Reading a nanobody interface on an acyl carrier protein

The nanobody studied here covers a helical stretch and the neighbouring loops of an acyl carrier protein from Actinomycetes, a surface that mixes hydrophobic, polar and charged side chains. The effects described below are unverified predictions, since both structures and outcomes are computed rather than measured.

Target sequence: MNKTDVVAVIIEELGARGCHLSGADLESDLIGAGMNSVNLVRVLSSLENRFDIEFDSSGFFTRPVTIARLEAEITSRVG

Starting nanobody: QVQLVESGGGLVQAGGSLRLSCAASGSISLLSIMGWYRQAPGKQRELVAAIVSFSDPNYADSVKGRFTLSRDNAKNTVYLQMNSLKPEDTAVYYCNVDRKGSYWGQGTQVTVSS

Residues are numbered sequentially along each chain, not by an antibody scheme. The target's helical part presents S37, V38, V41, R42, L44, S45, E48 and N49, and its loops add N36, E54, F55, S57, F60 and F61. All mutations are in the nanobody. Each variant is made from, and compared with, the current lead, which begins as the starting sequence.

Q: What does D98E, in CDR3, do?

A: It is predicted to be beneficial. D98 forms a salt bridge with target R42, and E98 keeps that bridge while also lying against the arginine. The extra methylene probably gives a better reach at the same charge. This variant becomes the current lead.

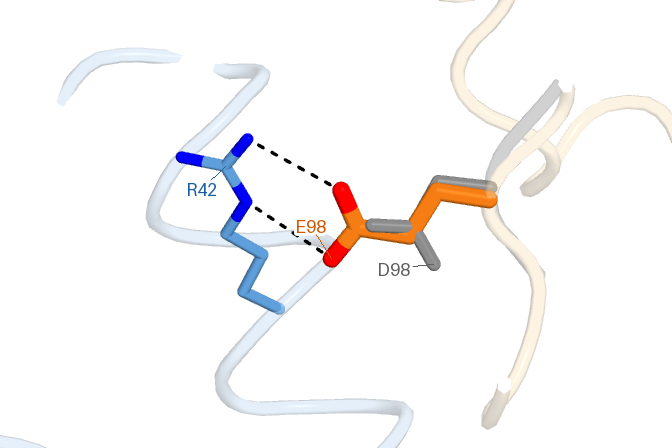
D98E beside target R42, with the old side chain in gray, the new one in orange and target residues in blue. Dashes in these pictures mark polar contacts in a single prediction; the text follows the consensus of the predictions, so the two can differ.

Q: How does S29N/K100T, spanning CDR1 and CDR3, compare?

A: It scores below the lead. N29 makes fuller contact with target S57 than serine does, but the short, uncharged T100 gives up the lysine's salt bridge to target E48 and its contact with N49. The binder's R99 also trades its hydrogen bond to target S45 for a salt bridge with E54. The losses in CDR3 plausibly outweigh the gains.

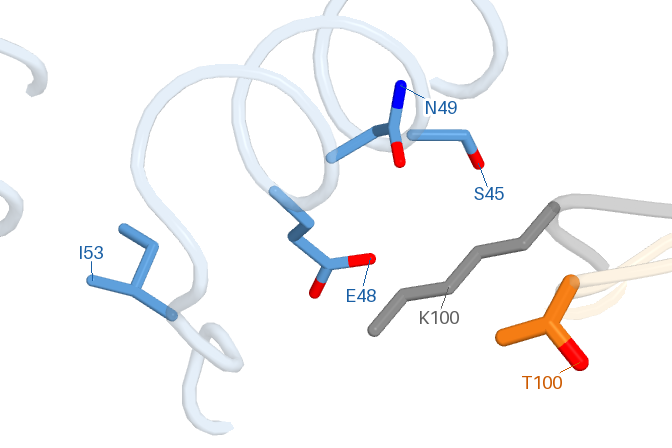
K100T with target S45, E48 and N49.

Q: What comes of L30F/I33V in CDR1?

A: The pair is predicted to be deleterious. F30 settles against target S57, F60 and F61, where leucine only grazes S57. The smaller V33 keeps target V38 and V41 but no longer reaches R42. The binder's L31 moves from target S57 to E48, R99 loses its bond to S45, and K100 loses its salt bridge. Either mutation could be disturbing the wider fit.

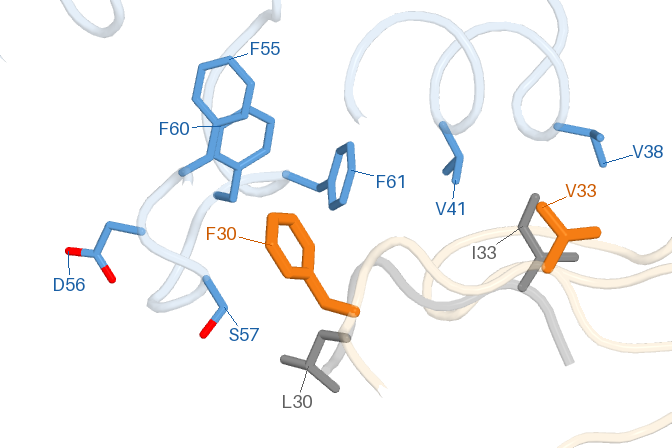
L30F and I33V among target V38, V41, S57, F60 and F61.

Q: What is the effect of E98I in CDR3?

A: It scores far below the lead. Isoleucine offers a branched hydrocarbon where glutamate pairs with target R42, and the complex can no longer be modelled reliably. Losing the arginine's charged partner is the likely cause.

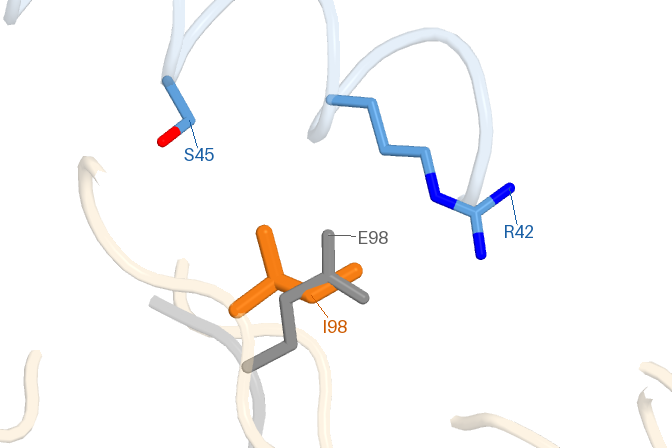
E98I near target R42 and S45.

Q: How does S53P/R99F, in CDR2 and CDR3, fare?

A: It is predicted to be strongly deleterious. The binder's R99 hydrogen-bonds to target S45 and forms a salt bridge with E48, and phenylalanine can do neither. S53 has no lasting target contact, though proline could constrain its loop. The variant's placement is uncertain, and the two effects cannot be separated.

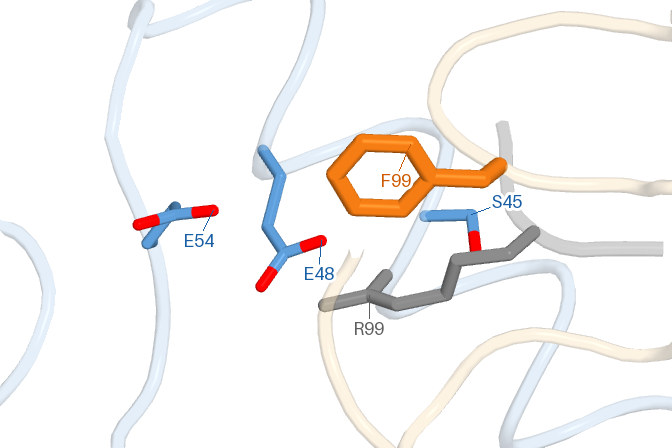
R99F with target S45, E48 and E54.

Q: What happens with E98G?

A: This too falls far below the lead. Glycine removes the side chain that meets target R42, and no dependable binding arrangement emerges. Since both a bulky and a tiny uncharged residue fare badly, the missing carboxylate is a better explanation than size.

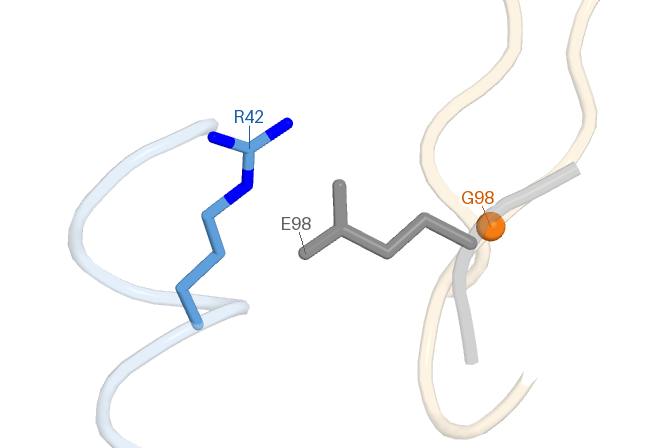
E98G opposite target R42.

Q: What does L31Q do in CDR1?

A: It is predicted to be strongly deleterious. In the lead, L31 nestles among target V41, L44, S57 and F61, a largely hydrophobic patch. With glutamine the docking becomes uncertain, probably because its amide would have to shed water and find few hydrogen-bond partners in return.

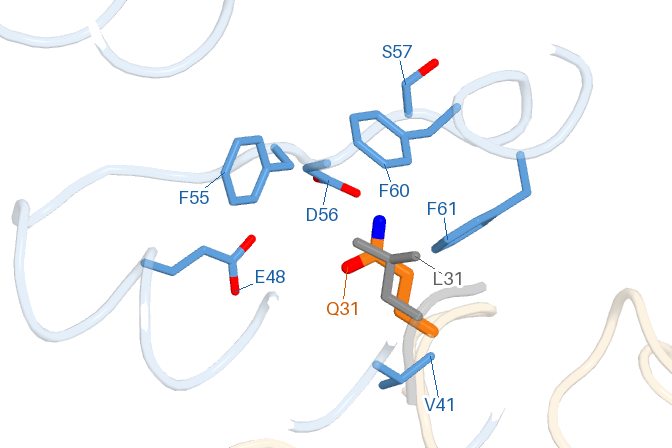
L31Q amid target V41, S57, F60 and F61.

Q: How does S55R/E98R, in CDR2 and CDR3, compare?

A: It scores below the lead. The binder loses the serine that hydrogen-bonds to target S37, and a positive charge replaces the partner of target R42. Repulsion between arginines is plausible, but the model cannot place this variant with confidence, and S55R may contribute too.

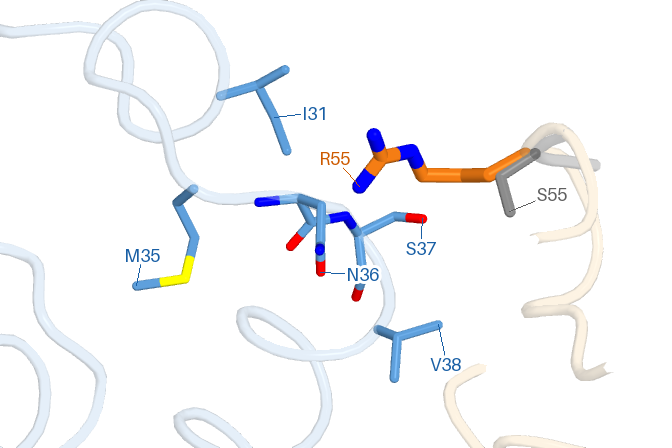
S55R near target N36, S37 and V38, with the variant superimposed on the earlier design's pose.

Q: What follows from S55Y/K100E?

A: The combination is predicted to be deleterious. Y55 exchanges the hydrogen bond to target S37 for packing against S37 and F61, and the binder's S53 also comes to touch F61. E100, however, puts a negative charge near target E48 and E54, where lysine supplies a salt bridge to E48. That repulsion may mask any benefit in CDR2.

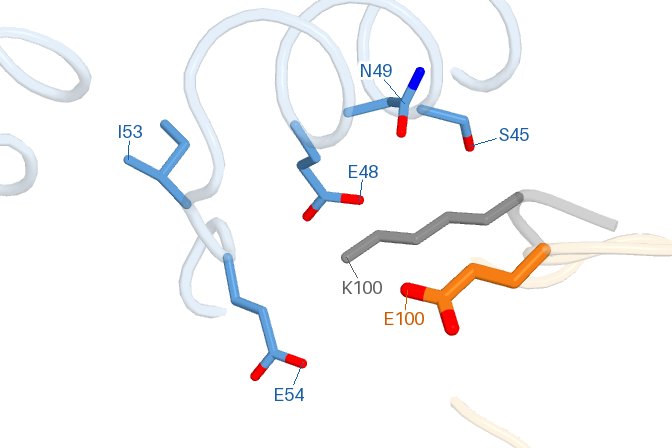
K100E near target E48, N49 and E54.

Q: How does S55K/K100M fare?

A: It scores below the lead. Methionine has much of lysine's length but no charge to offer target E48, while K55 replaces the small hydrogen-bond partner of target S37 with a long cation. The predicted geometry is too uncertain to show which matters more.

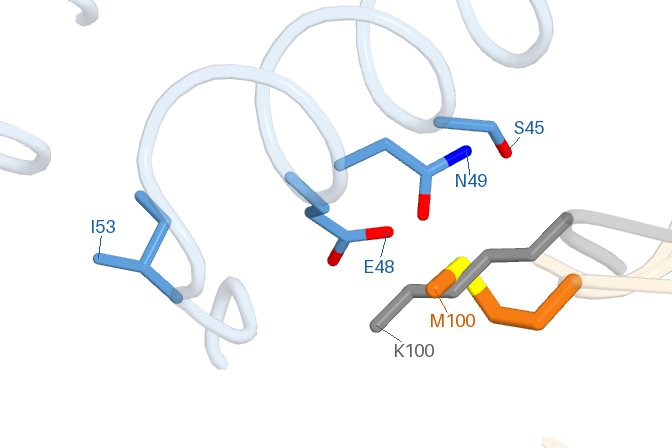
K100M with target S45, E48 and N49.

Q: What is the effect of I33Q in CDR1?

A: It is predicted to be strongly deleterious. I33 rests on target V38, V41 and R42, and with glutamine there the nanobody finds no convincing position. As at binder position 31, a polar amide seems a poor substitute for hydrocarbon against a greasy surface.

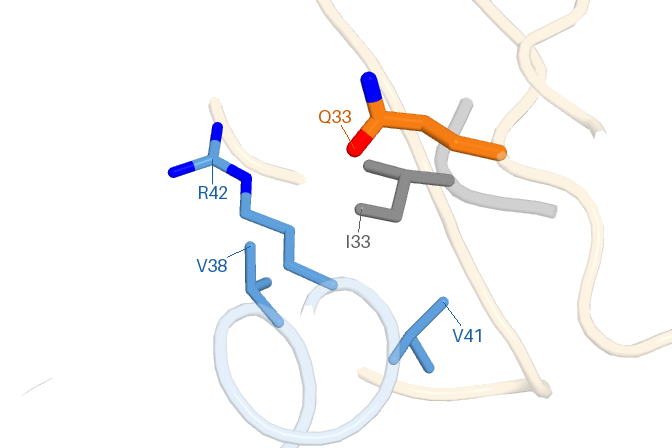
I33Q facing target V38, V41 and R42.

Q: What comes of S55Q/K100H?

A: It scores above the lead. Q55 lies against target S37 and F61 in place of serine's hydrogen bond. H100 gives up the salt bridge to target E48 but hydrogen-bonds to it instead, with its ring against S45 and E48. A full positive charge thus seems unnecessary at position 100, although neither mutation can be credited alone. Both are carried into the current lead.

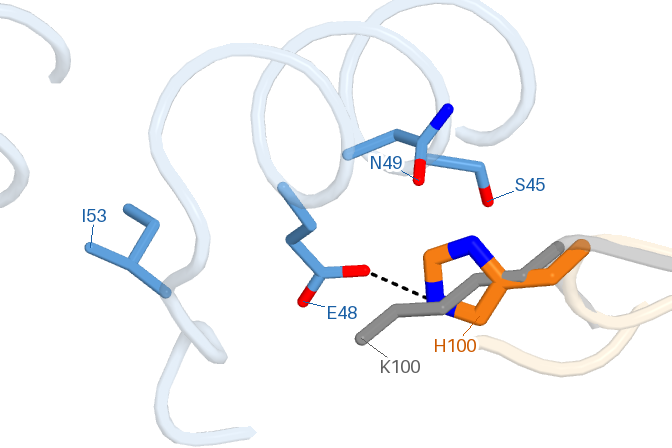
K100H beside target S45, E48 and N49.

Q: What does R99N do in CDR3?

A: It is predicted to be deleterious. Arginine links to both target S45 and E48, whereas asparagine holds no consistent contact. The binder's H100 picks up a hydrogen bond to S45 and E98 sits more closely against R42, apparently without making up the loss. Reach and charge probably both matter at position 99.

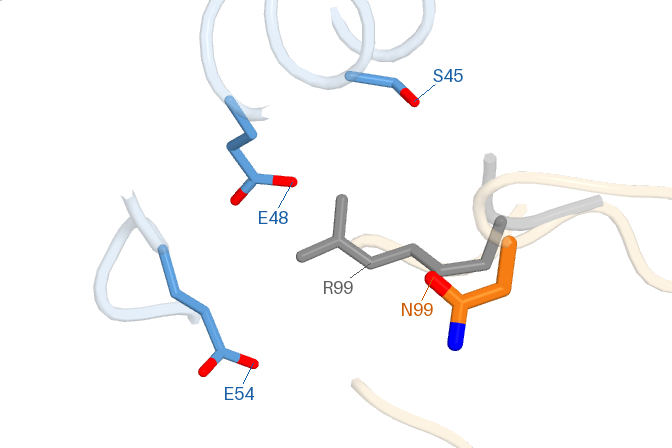
R99N with target S45, E48 and E54.

Q: How does L31F/H100Y compare?

A: It lands far below the lead. F31 keeps leucine's contacts with target L44, S57, F60 and F61 and adds V41 and F55. Y100 reproduces histidine's packing and its hydrogen bond to target E48. These contacts do not explain the drop. The larger rings may fit awkwardly, and touching more residues is evidently no guarantee of a better prediction.

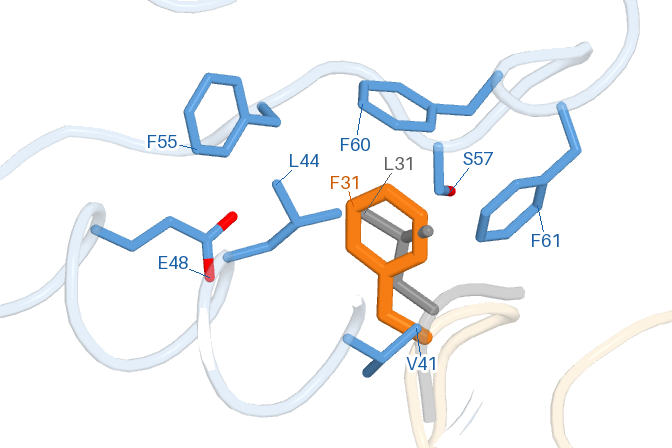
L31F among target V41, L44, F55, F60 and F61.

Q: What happens with S29G/E98Q?

A: The pair is predicted to be strongly deleterious. S29 only brushes target S57, though glycine could loosen CDR1. Q98 has nearly the shape of glutamate but cannot form its salt bridge with target R42, and the modelled complex becomes unreliable. Loss of charge fits the earlier results at position 98, but is not isolated here.

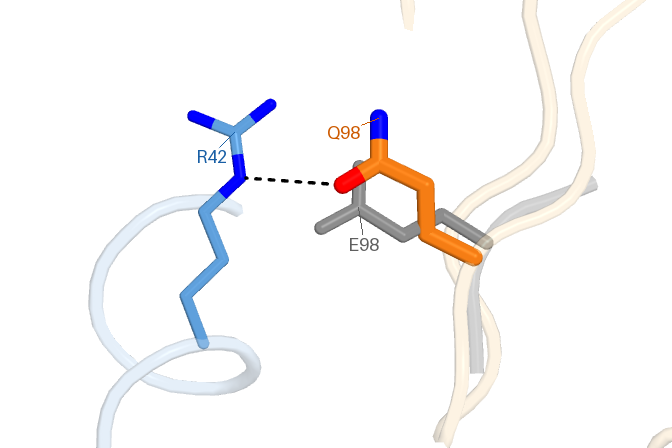
E98Q beside target R42.

Q: What is the effect of F54G/N58D in CDR2?

A: It is predicted to be beneficial. Binder position 54 has no persistent target contact as either phenylalanine or glycine, and D58 only skims target N36 and V38, which asparagine touches more fully. Elsewhere, the binder's E98 gains packing against target R42. The local contacts leave the improvement unexplained, though a subtle change in loop shape is possible. Both mutations join the current lead.

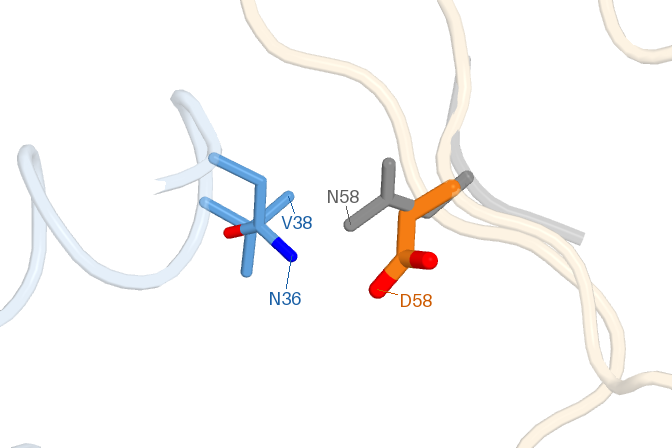
N58D near target N36 and V38.

Q: How does L31I/R99K fare?

A: It scores far below the lead. I31 retains target S57, F60 and F61 but loses L44, perhaps because isoleucine branches closer to the backbone. K99 preserves the salt bridge to target E48 but drops the hydrogen bond to S45. Each mutation keeps the general chemistry and sheds a specific contact, so either or both may be responsible.

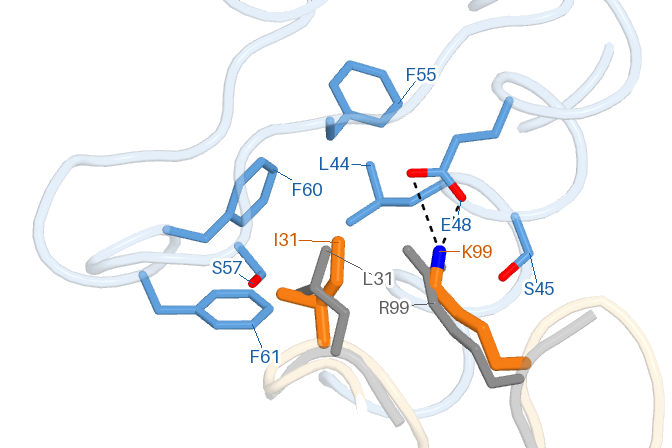
L31I and R99K with target L44, S45, E48, F60 and F61.

Q: What follows from E98D/H100K, which restores the starting residues at both positions?

A: It is predicted to be strongly deleterious. D98 still forms the salt bridge with target R42 but lacks glutamate's packing. K100 regains a salt bridge to target E48 while giving up histidine's contact with S45 and its hydrogen bonds to E48 and N49. Charge pairing alone seems to count for less than a close fit, in keeping with the result for D98E.

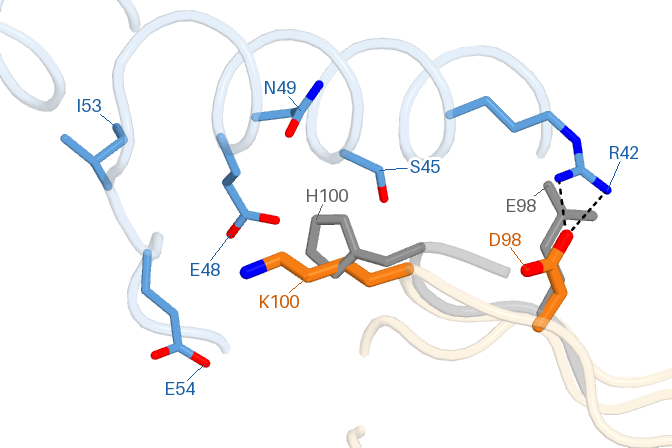
E98D and H100K with target R42, S45, E48 and N49.

The best design overall is the current lead, F54G/S55Q/N58D/D98E/K100H. It scores far above the starting nanobody, and its interface is predicted with confidence.

Final nanobody: QVQLVESGGGLVQAGGSLRLSCAASGSISLLSIMGWYRQAPGKQRELVAAIVSGQDPDYADSVKGRFTLSRDNAKNTVYLQMNSLKPEDTAVYYCNVERHGSYWGQGTQVTVSS

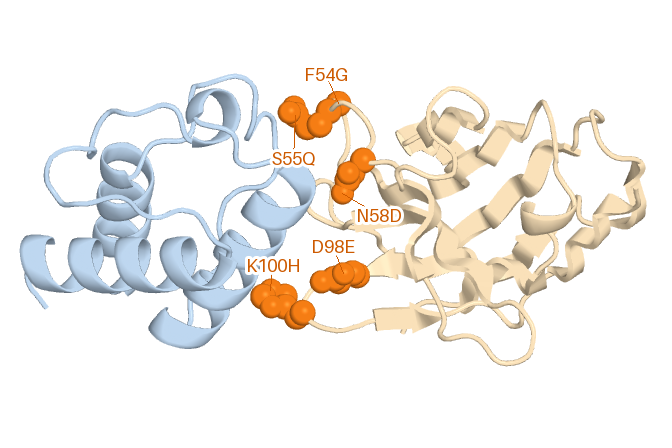
The whole final complex, with the target in pale blue, the binder in pale orange and side chains that differ from the start as orange spheres.

For this target, the predictions favor a hydrophobic core from CDR1 and CDR2. Binder L31 covers target L44, S57, F60 and F61, and I33 covers V38, V41 and R42. Glutamine is strongly disfavored at either position, and other hydrophobic residues, tried only in pairs of mutations, bring no overall gain. V52, never varied, lies against target S37, V38, V41 and F61, with Q55 alongside on S37 and F61. G54 and D58 are favored together, for unclear reasons.

From CDR3, the predictions favor closely fitted polar partners. Position 98 needs an acid for target R42, preferably glutamate. Position 99 does best with arginine, which reaches both S45 and E48. At position 100, the best design uses histidine to lie against S45 and hydrogen-bond to E48 and N49. The changes to avoid are removing or reversing the charge at 98, shortening 99, and placing an acid at 100 near the target's E48 and E54.